# Nanobody substitutions against a GFA family protein

The target is a GFA family protein from an uncultured Tateyamaria species.

Target sequence: MSSDLGLVRWQGPHRILTSAQGFHAQVNLLGLTFELCSASVLLLQSGYTEMTSQATENAVNAGGCYCGAVRYAVSQPPLVKGQCHCRPCQRMSGGAPQYFILVPPNGFAWTAGKPAHFTHPDLKNAVTRYFCKTCGTQLVTTRQDTPGYIVKIGTLDNPGGFVPRVAICHADALGFHTVPEGVQVFDGLPGV

Starting nanobody, numbered sequentially like the target: QVQLVESGGGSVQAGGSLRLSCAASGRSISSYNMAWFRQAPGKERENVAVILMIEGNTYYAESVKGRFTISRDNAKNTVYLQMNSLKPEDTAVYYCAAISMFAGFDDAEKYAYYWGQGTQVTVSS

Structure prediction before any mutation:
Amino acid sequence: MSSDLGLVRWQGPHRILTSAQGFHAQVNLLGLTFELCSASVLLLQSGYTEMTSQATENAVNAGGCYCGAVRYAVSQPPLVKGQCHCRPCQRMSGGAPQYFILVPPNGFAWTAGKPAHFTHPDLKNAVTRYFCKTCGTQLVTTRQDTPGYIVKIGTLDNPGGFVPRVAICHADALGFHTVPEGVQVFDGLPGV
Amino acid sequence: QVQLVESGGGSVQAGGSLRLSCAASGRSISSYNMAWFRQAPGKERENVAVILMIEGNTYYAESVKGRFTISRDNAKNTVYLQMNSLKPEDTAVYYCAAISMFAGFDDAEKYAYYWGQGTQVTVSS
Repeated sequence: MSSDLGLVRWQGPHRILTSAQGFHAQVNLLGLTFELCSASVLLLQSGYTEMTSQATENAVNAGGCYCGAVRYAVSQPPLVKGQCHCRPCQRMSGGAPQYFILVPPNGFAWTAGKPAHFTHPDLKNAVTRYFCKTCGTQLVTTRQDTPGYIVKIGTLDNPGGFVPRVAICHADALGFHTVPEGVQVFDGLPGV
Repeated sequence: QVQLVESGGGSVQAGGSLRLSCAASGRSISSYNMAWFRQAPGKERENVAVILMIEGNTYYAESVKGRFTISRDNAKNTVYLQMNSLKPEDTAVYYCAAISMFAGFDDAEKYAYYWGQGTQVTVSS
């Protein structure tokens, strides 16, 4: 008996959710790699499946808020895959680190709706946080001193392939915060 | 701070190879993306190659793709540029740079924190 709980049938929604801008991002990466040029096809003759998997995974990496009002697409490989343990991130997550990917400027687009935003007025160099005003989902952060978009992993349609490689601001970590094996740990931001 | 010193430059005939090294001191390069730039006489400085601190992913200018390989050895605090099949148009001063972990190939120059003094590469016909 197939489960009629409804929750086990969510496989269809990501196909529907990518029909607008998500599909455009998929087409931009269709059959091409994150190197994203025709030369990559020749390079991949023996590694075709690996490059195709990465390109396909990146092409379908759309996301949005819990209620569906705000959507985005990610069309380039991330520059960073990480977890941030800083106190502001703890407040935004409700106590966990924030797990994120850094997407270069040309690899991110809003595809539906318009996020609200917040920058703490009393903090020097405060980041800007983008969220859905209807359901409150925290989607993206931007920084003044950083190009690109810091995408919160939990808002991706397909977050399951995420593997963090850095833990930053770990000096603020709570005792129950976990850092997986193979993750490079920094007390603050790397290089500062 | 971070000090970067390039070496391995010199003169070579077209078709030849050179390996540039960039020795870093002060801080570990494991905290930075690393890049090679070059500037030919009368030309703008251009990004040649970037290696990310995360997973060691590499990116190249189209003009050198397939001929040049960037690599890093974090234990030796050193970055390398292997240059094969050299052409006269590769003649330039080559610079090593330490880049914000948050910047990729297209943004590398704007977000470079530290630069080496450069090493001359000359490729004769």

All structures here are models, and every statement about binding is a prediction drawn from them rather than a measurement.

## Y32Q/Y59W

The first mutant changes two tyrosines of the nanobody. Y32, in CDR1, rests against the target's G191, while Y59, in CDR2, has no consistent contact with the target.

The pair is predicted to impair binding severely, and the starting nanobody remains the parent sequence. The mutant cannot be placed reliably on the target, so its contacts are unknown. Glutamine may be a poor replacement for a flat ring lying against glycine, but the added bulk of tryptophan could also be responsible.

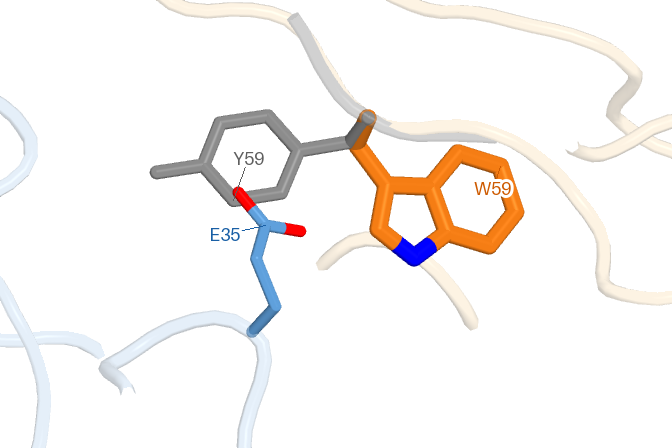
Y59W is overlaid on the parent's pose near target E35, with the old side chain in gray, the new one in orange and the target in blue. These views use one predicted model apiece and draw its polar contacts as dashes; the text goes by what most predictions agree on, which may be fewer bonds.

## S31K

The nanobody's S31 is a small CDR1 residue that touches the target's P190. This mutant puts a long, positively charged lysine there.

S31K is a poorer predicted binder and is set aside. K31 lies against target F186 instead of P190, and the nanobody's R27 loses its hydrogen bond to the backbone of target G191. In CDR3, M101 gains contact with target V166 and F102 with target V80, but these gains do not compensate. The larger side chain probably disturbs how CDR1 sits.

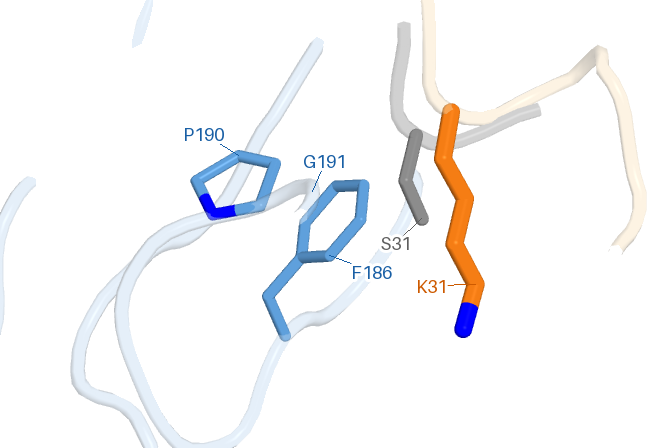
S31K is shown with target residues F186, P190 and G191.

## S31T

Threonine at the same position keeps the hydroxyl of S31 and adds only a methyl group beside the target's P190.

This substitution is also computed to be unfavorable, so the parent sequence keeps its serine. Like lysine, T31 trades target P190 for F186, and this time the nanobody's M53 loses its own contact with F186. Since two such different side chains both fall short, size is a likelier explanation than charge.

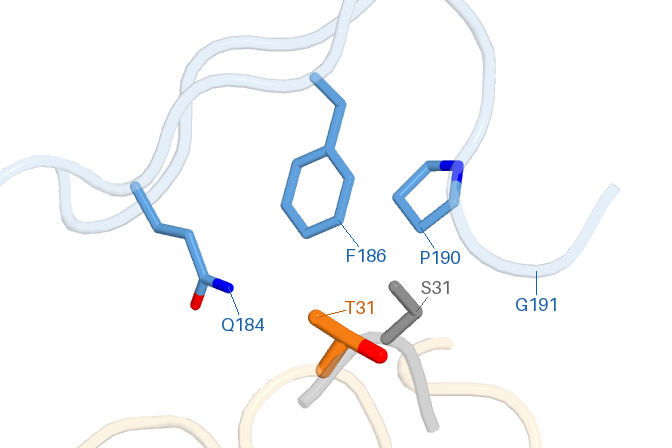
S31T appears alongside the target's Q184, F186, P190 and G191.

## I29F

I29, also in the nanobody's CDR1, makes no lasting contact with the target. Here it becomes a larger, aromatic phenylalanine.

The mutant is predicted to bind more tightly and becomes the parent sequence. F29 has no lasting target contact either, but the whole pose shifts. The nanobody's M101 leaves target V80 and gains F186, while its F102 gains target V80 and P190. M53 gives up target F186, and the hydrogen bond from R27 to target G191 disappears.

The benefit appears to be indirect. Position 29 commonly points inward and supports CDR1, so a larger residue may reposition the loops and seat CDR3 better on the target's hydrophobic side chains.

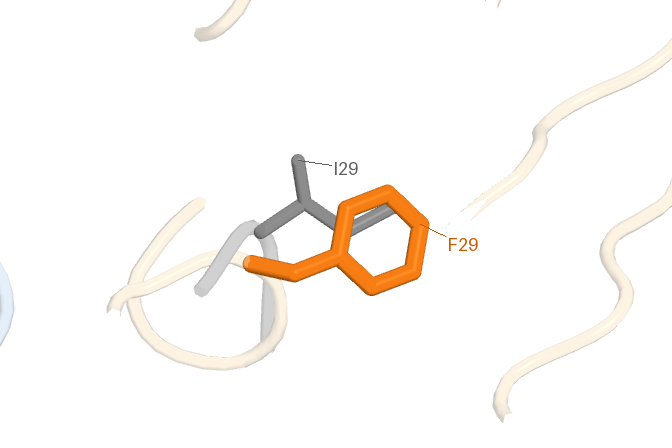
I29F is shown with no target residue near enough to be drawn.

## S31F/E55T

This mutant alters the nanobody's S31, which touches target P190, and its E55 in CDR2. E55 lies along target K81, forming a salt bridge with the side chain and a hydrogen bond with the backbone.

Binding is predicted to be much weaker, and neither substitution is kept. No dependable pose emerges. Threonine is too short and lacks the charge to reproduce the interactions of glutamate, while phenylalanine enlarges a position where lysine and threonine were already unfavorable. Either could explain the result.

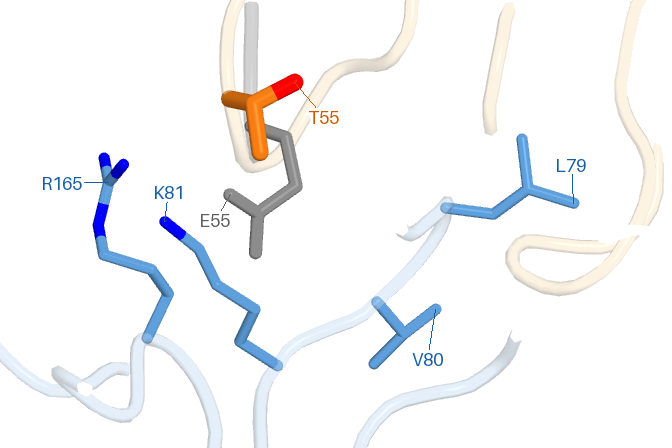
E55T is superimposed on the parent's pose, with target L79, V80, K81 and R165.

## G104D

G104, in the nanobody's CDR3, only grazes the target's L79. Aspartate introduces a charged side chain where there was none.

G104D is a far poorer predicted binder, with no well-defined position on the target, and the glycine stays. There may be no room for a side chain here, or the loop may need a backbone shape that glycine adopts most easily. A residue can matter greatly even when it makes little contact.

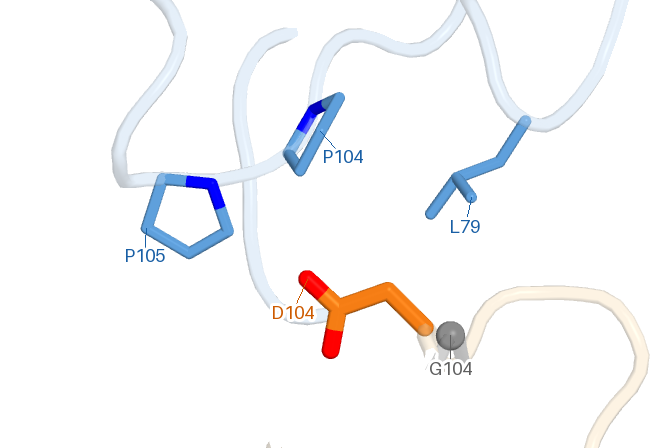
G104D is drawn with the target's L79, P104 and P105.

## D107Q

The nanobody's D107, further along CDR3, sits against target P147. Glutamine removes its charge and lengthens the side chain.

Predicted binding is essentially unchanged, so the parent sequence retains aspartate. Q107 meets the same proline. Because proline offers no charged partner, this contact probably depends on simple surface fit, which either residue can provide.

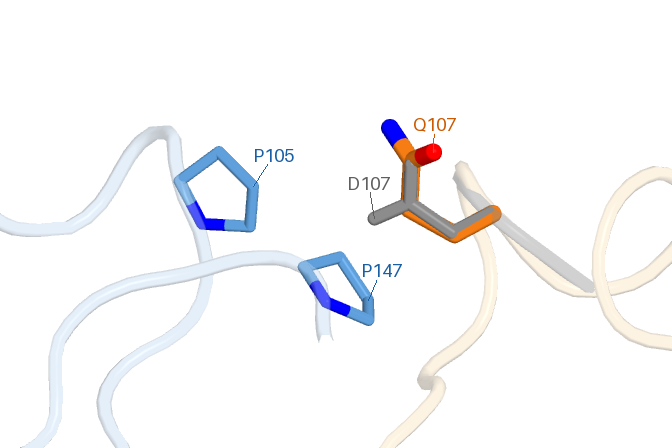
D107Q is shown near target P105 and P147, with the parent overlaid on the mutant's pose.

## S30D/Y111P

In CDR1, the nanobody's S30 forms a hydrogen bond with target Q184. In CDR3, its Y111 rests on target D145 and P147. They become aspartate and proline, respectively.

Together the substitutions are computed to be highly unfavorable, and both are dropped. The model gives no trustworthy arrangement for the complex. Proline restricts the backbone and could distort CDR3, whereas aspartate adds a charge and cannot donate a hydrogen bond as the serine hydroxyl can. Their effects cannot be separated.

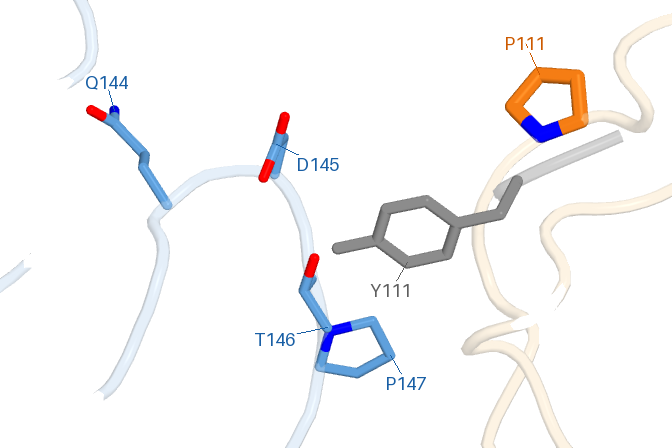
Y111P is placed on the parent's pose beside target Q144, D145, T146 and P147.

## I54T/Y111F

The nanobody's I54, in CDR2, nestles against target R165, V166 and Q184. This mutant makes it a smaller, more polar threonine and also removes the hydroxyl from Y111, which touches target D145 and P147.

The combination is predicted to impair binding greatly and is not carried forward. T54 keeps only target R165, and F111 only P147. Elsewhere in the nanobody, S30 loses its hydrogen bond to target Q184, and M101 moves from target F186 to V80 and V166. Lost hydrophobic contact at position 54 is a plausible cause, though Y111F may contribute.

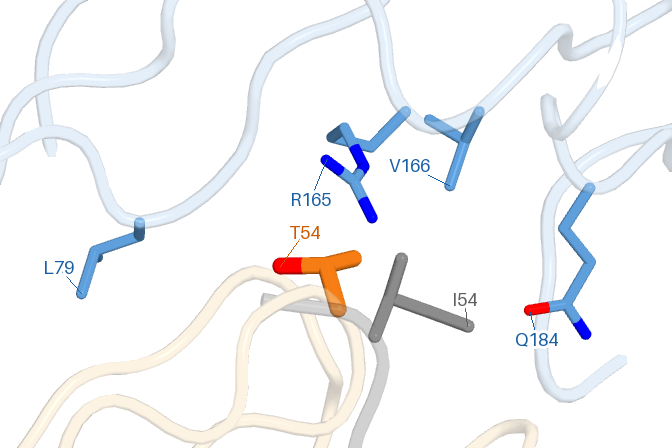
I54T is shown among target residues L79, R165, V166 and Q184.

## S31D/D106Y

Here the nanobody's S31, next to target P190, becomes aspartate. Its CDR3 residue D106, which only brushes the target's N106, becomes tyrosine.

This mutant is predicted to bind far more weakly, leaving the parent sequence as it is. D31 touches target F186 and G191, and Y106 makes fuller contact with the target's N106, so more contact need not be more favorable. The drift from P190 to F186 recalls the earlier results at position 31, and a carboxylate may be poorly suited to that nonpolar surface. The tyrosine's share is unknown.

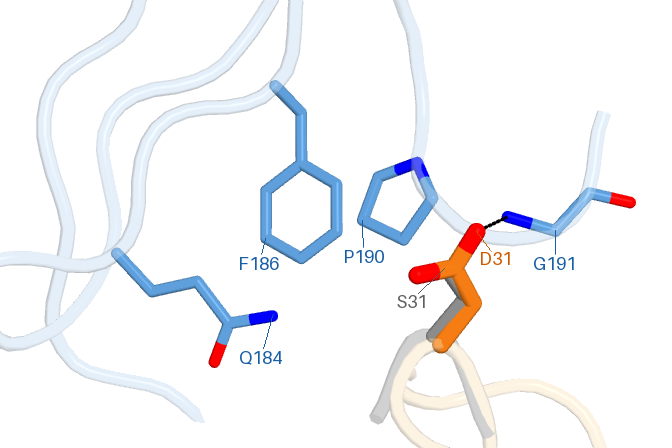
S31D is pictured with the target's Q184, F186, P190 and G191.

## Y32F/F102L

The nanobody's Y32 lies against target G191, and its F102 sits among target V80, L102, T146 and P190. The substitutions remove the hydroxyl from the first and replace the ring of the second with leucine.

The result is a much poorer predicted binder whose pose is uncertain, and both original residues stay. Leucine may be too small to span the largely hydrophobic pocket that phenylalanine fills. However, both mutants that alter Y32 have fared badly, so the tyrosine's hydroxyl could matter too.

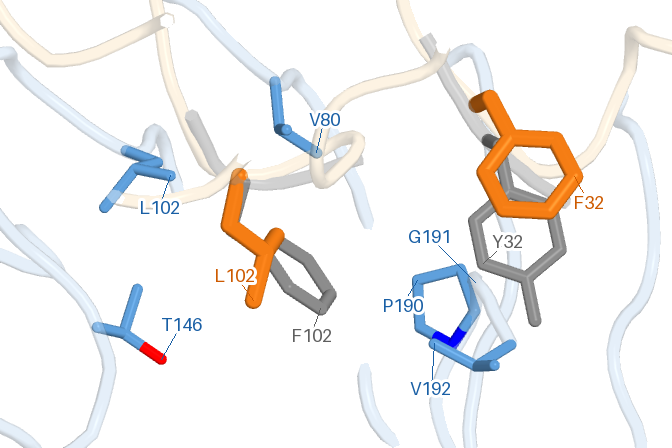
Y32F and F102L are shown with target V80, L102, T146, P190, G191 and V192.

## F102W/D107Y

This mutant enlarges the nanobody's F102, in the pocket formed by target V80, L102, T146 and P190. It also places tyrosine at D107, beside target P147.

Predicted binding stays about level, and the parent sequence is unchanged. W102 keeps the phenylalanine's contacts, reaches target F100 and I168, and forms a hydrogen bond to the backbone of target P190. Y107 adds target P105. The nanobody's I54 gains target F186 and its E55 gains V80, while its M101 exchanges F186 for V166.

The pocket seems able to accept a larger ring. The contacts do not explain why there is no net gain, and the two substitutions might offset each other.

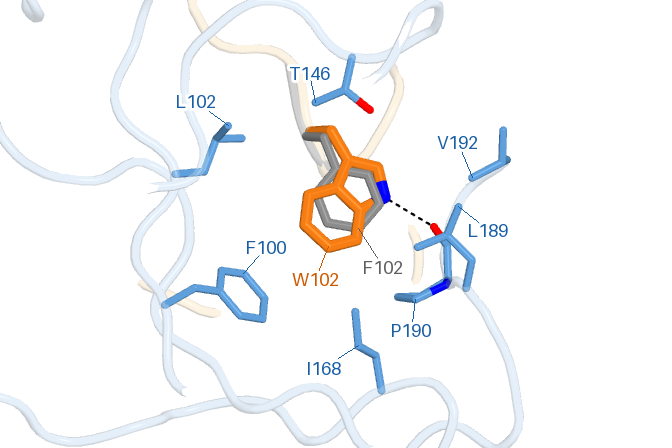
F102W is surrounded by target F100, L102, T146, I168, L189, P190 and V192.

## Y111N

The nanobody's Y111, which rests on target D145 and P147, is now replaced on its own by a small, polar asparagine.

The substitution makes little difference to predicted binding and is not adopted. N111 only skims those same residues, so the ring appears dispensable. In hindsight, this points toward I54T as the main problem in I54T/Y111F. It also suggests that S30D/Y111P suffered from the aspartate or from proline's backbone, more than from losing the ring.

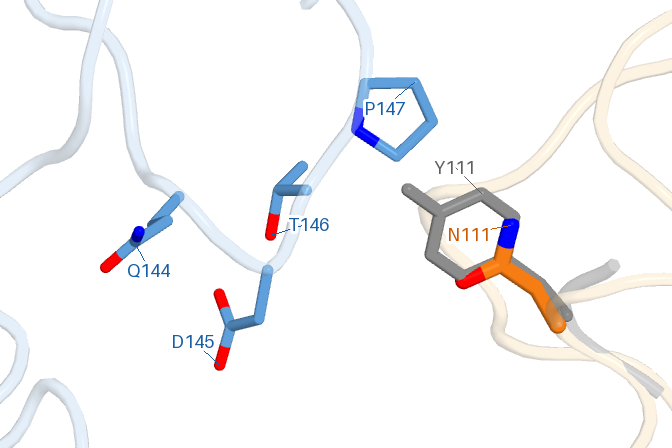
Y111N is shown next to the target's Q144, D145, T146 and P147.

## L52F

L52, in the nanobody's CDR2, makes a hydrophobic contact with target L79. Phenylalanine is also hydrophobic, but is larger and more rigid.

L52F is computed to be strongly unfavorable, so leucine is retained. F52 still touches target L79, but the nanobody's S30 loses its hydrogen bond to target Q184, and its E55 no longer lies snugly along target K81. The ring probably takes up too much room and pushes neighboring contacts out of alignment.

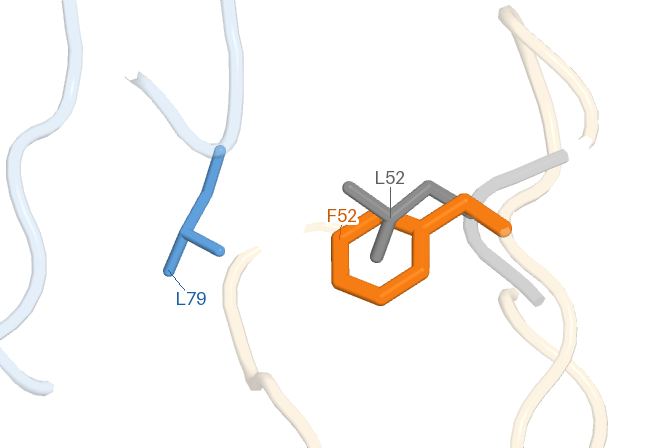
L52F is drawn beside target L79.

## D106N/Y113K

Both substitutions fall in the nanobody's CDR3. D106 is in marginal contact with the target's N106, and Y113 has no persistent target contact.

The pair is predicted to improve binding, and this mutant, which also carries I29F, becomes the parent sequence. The new asparagine remains at the fringe of the target's N106, while K113 just reaches target G191. Such light contacts do not explain the gain. Both substitutions make the nanobody's charge more positive, which may help near the target's acidic C-terminus, but neither can be credited alone.

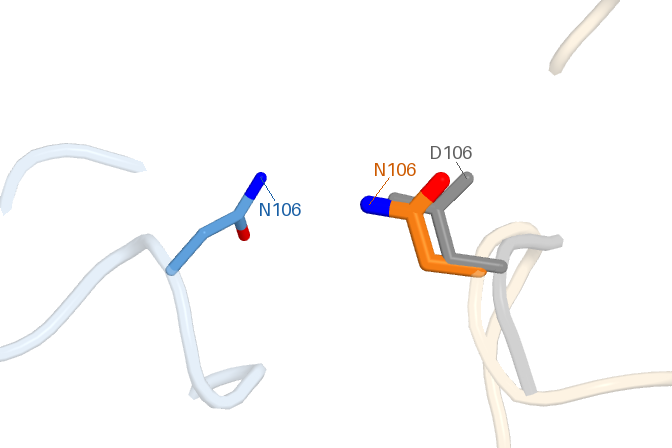
The nanobody's D106N is shown with the target's N106.

## S31K/G104A

In the current parent sequence, S31 lightly touches target F186, P190 and G191, and G104 grazes target L79. This mutant combines lysine at the first with alanine at the second.

It is predicted to bind much more weakly and is discarded, with no reliable pose to inspect. S31K was already unfavorable in the starting nanobody. The larger penalty here would fit position 104 resisting even a methyl group, although the parent differs and G104A is not tested alone.

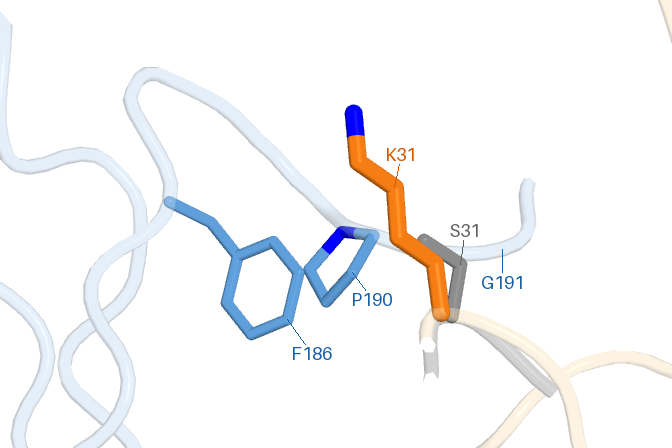
S31K is seen near target residues F186, P190 and G191.

## I54L

The nanobody's I54 now contacts target R165 and V166. Leucine has the same size and similar hydrophobicity, but branches one carbon farther from the backbone.

I54L is a poorer predicted binder, and isoleucine stays. L54 keeps target R165 but loses V166, just as threonine did. The neighboring E55 also loses its hydrogen bond to the backbone of target K81. The site seems to need both the shape and the hydrophobicity of isoleucine.

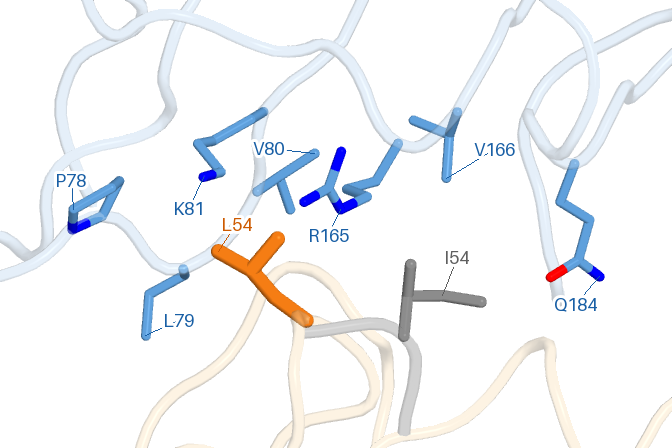
I54L is shown with target P78, L79, V80, K81, R165, V166 and Q184.

## The resulting nanobody

The best design carries I29F/D106N/Y113K. It is a far better predicted binder than the starting nanobody, and its interface is modeled with confidence.

Final sequence: QVQLVESGGGSVQAGGSLRLSCAASGRSFSSYNMAWFRQAPGKERENVAVILMIEGNTYYAESVKGRFTISRDNAKNTVYLQMNSLKPEDTAVYYCAAISMFAGFNDAEKYAKYWGQGTQVTVSS

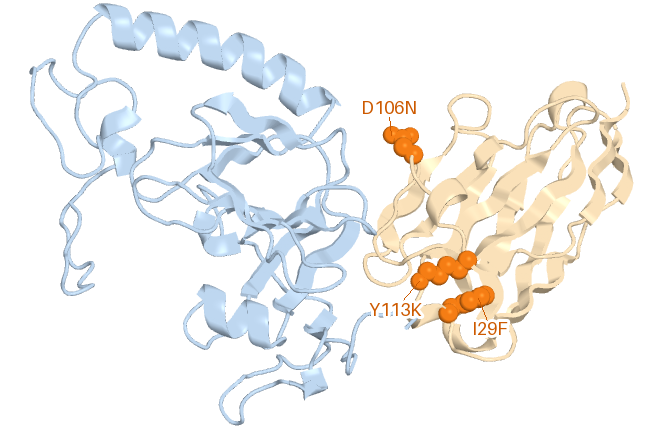
The final complex shows the target in pale blue and the nanobody in pale orange, with the substituted side chains as orange spheres.

## What the predictions favor for this target

The predictions favor a hydrophobic center supplied by CDR3. The nanobody's F102 fills the pocket of target V80, L102, T146 and P190, and its M101 covers target F186 and P190. An aromatic ring suits position 102, where tryptophan is also tolerated alongside D107Y.

In CDR2, close fit matters: leucine at 52 against target L79, and isoleucine at 54 against target R165 and V166. Glutamate at 55 complements target K81. In CDR1, the favored design keeps S30 hydrogen-bonded to target Q184 and Y32 against target G191. The evidence for positions 30, 32 and 55 comes from modeled contacts and paired substitutions, so it is less certain.

Substitutions to avoid include anything larger than serine at nanobody position 31, a side chain at 104, an aromatic ring at 52, leucine or threonine at 54, and possibly proline at 111. Positions 107 and 111, beside target P147, are otherwise fairly permissive. The predicted gains come from outside the central contacts, with phenylalanine at 29 and the pairing of asparagine at 106 with lysine at 113.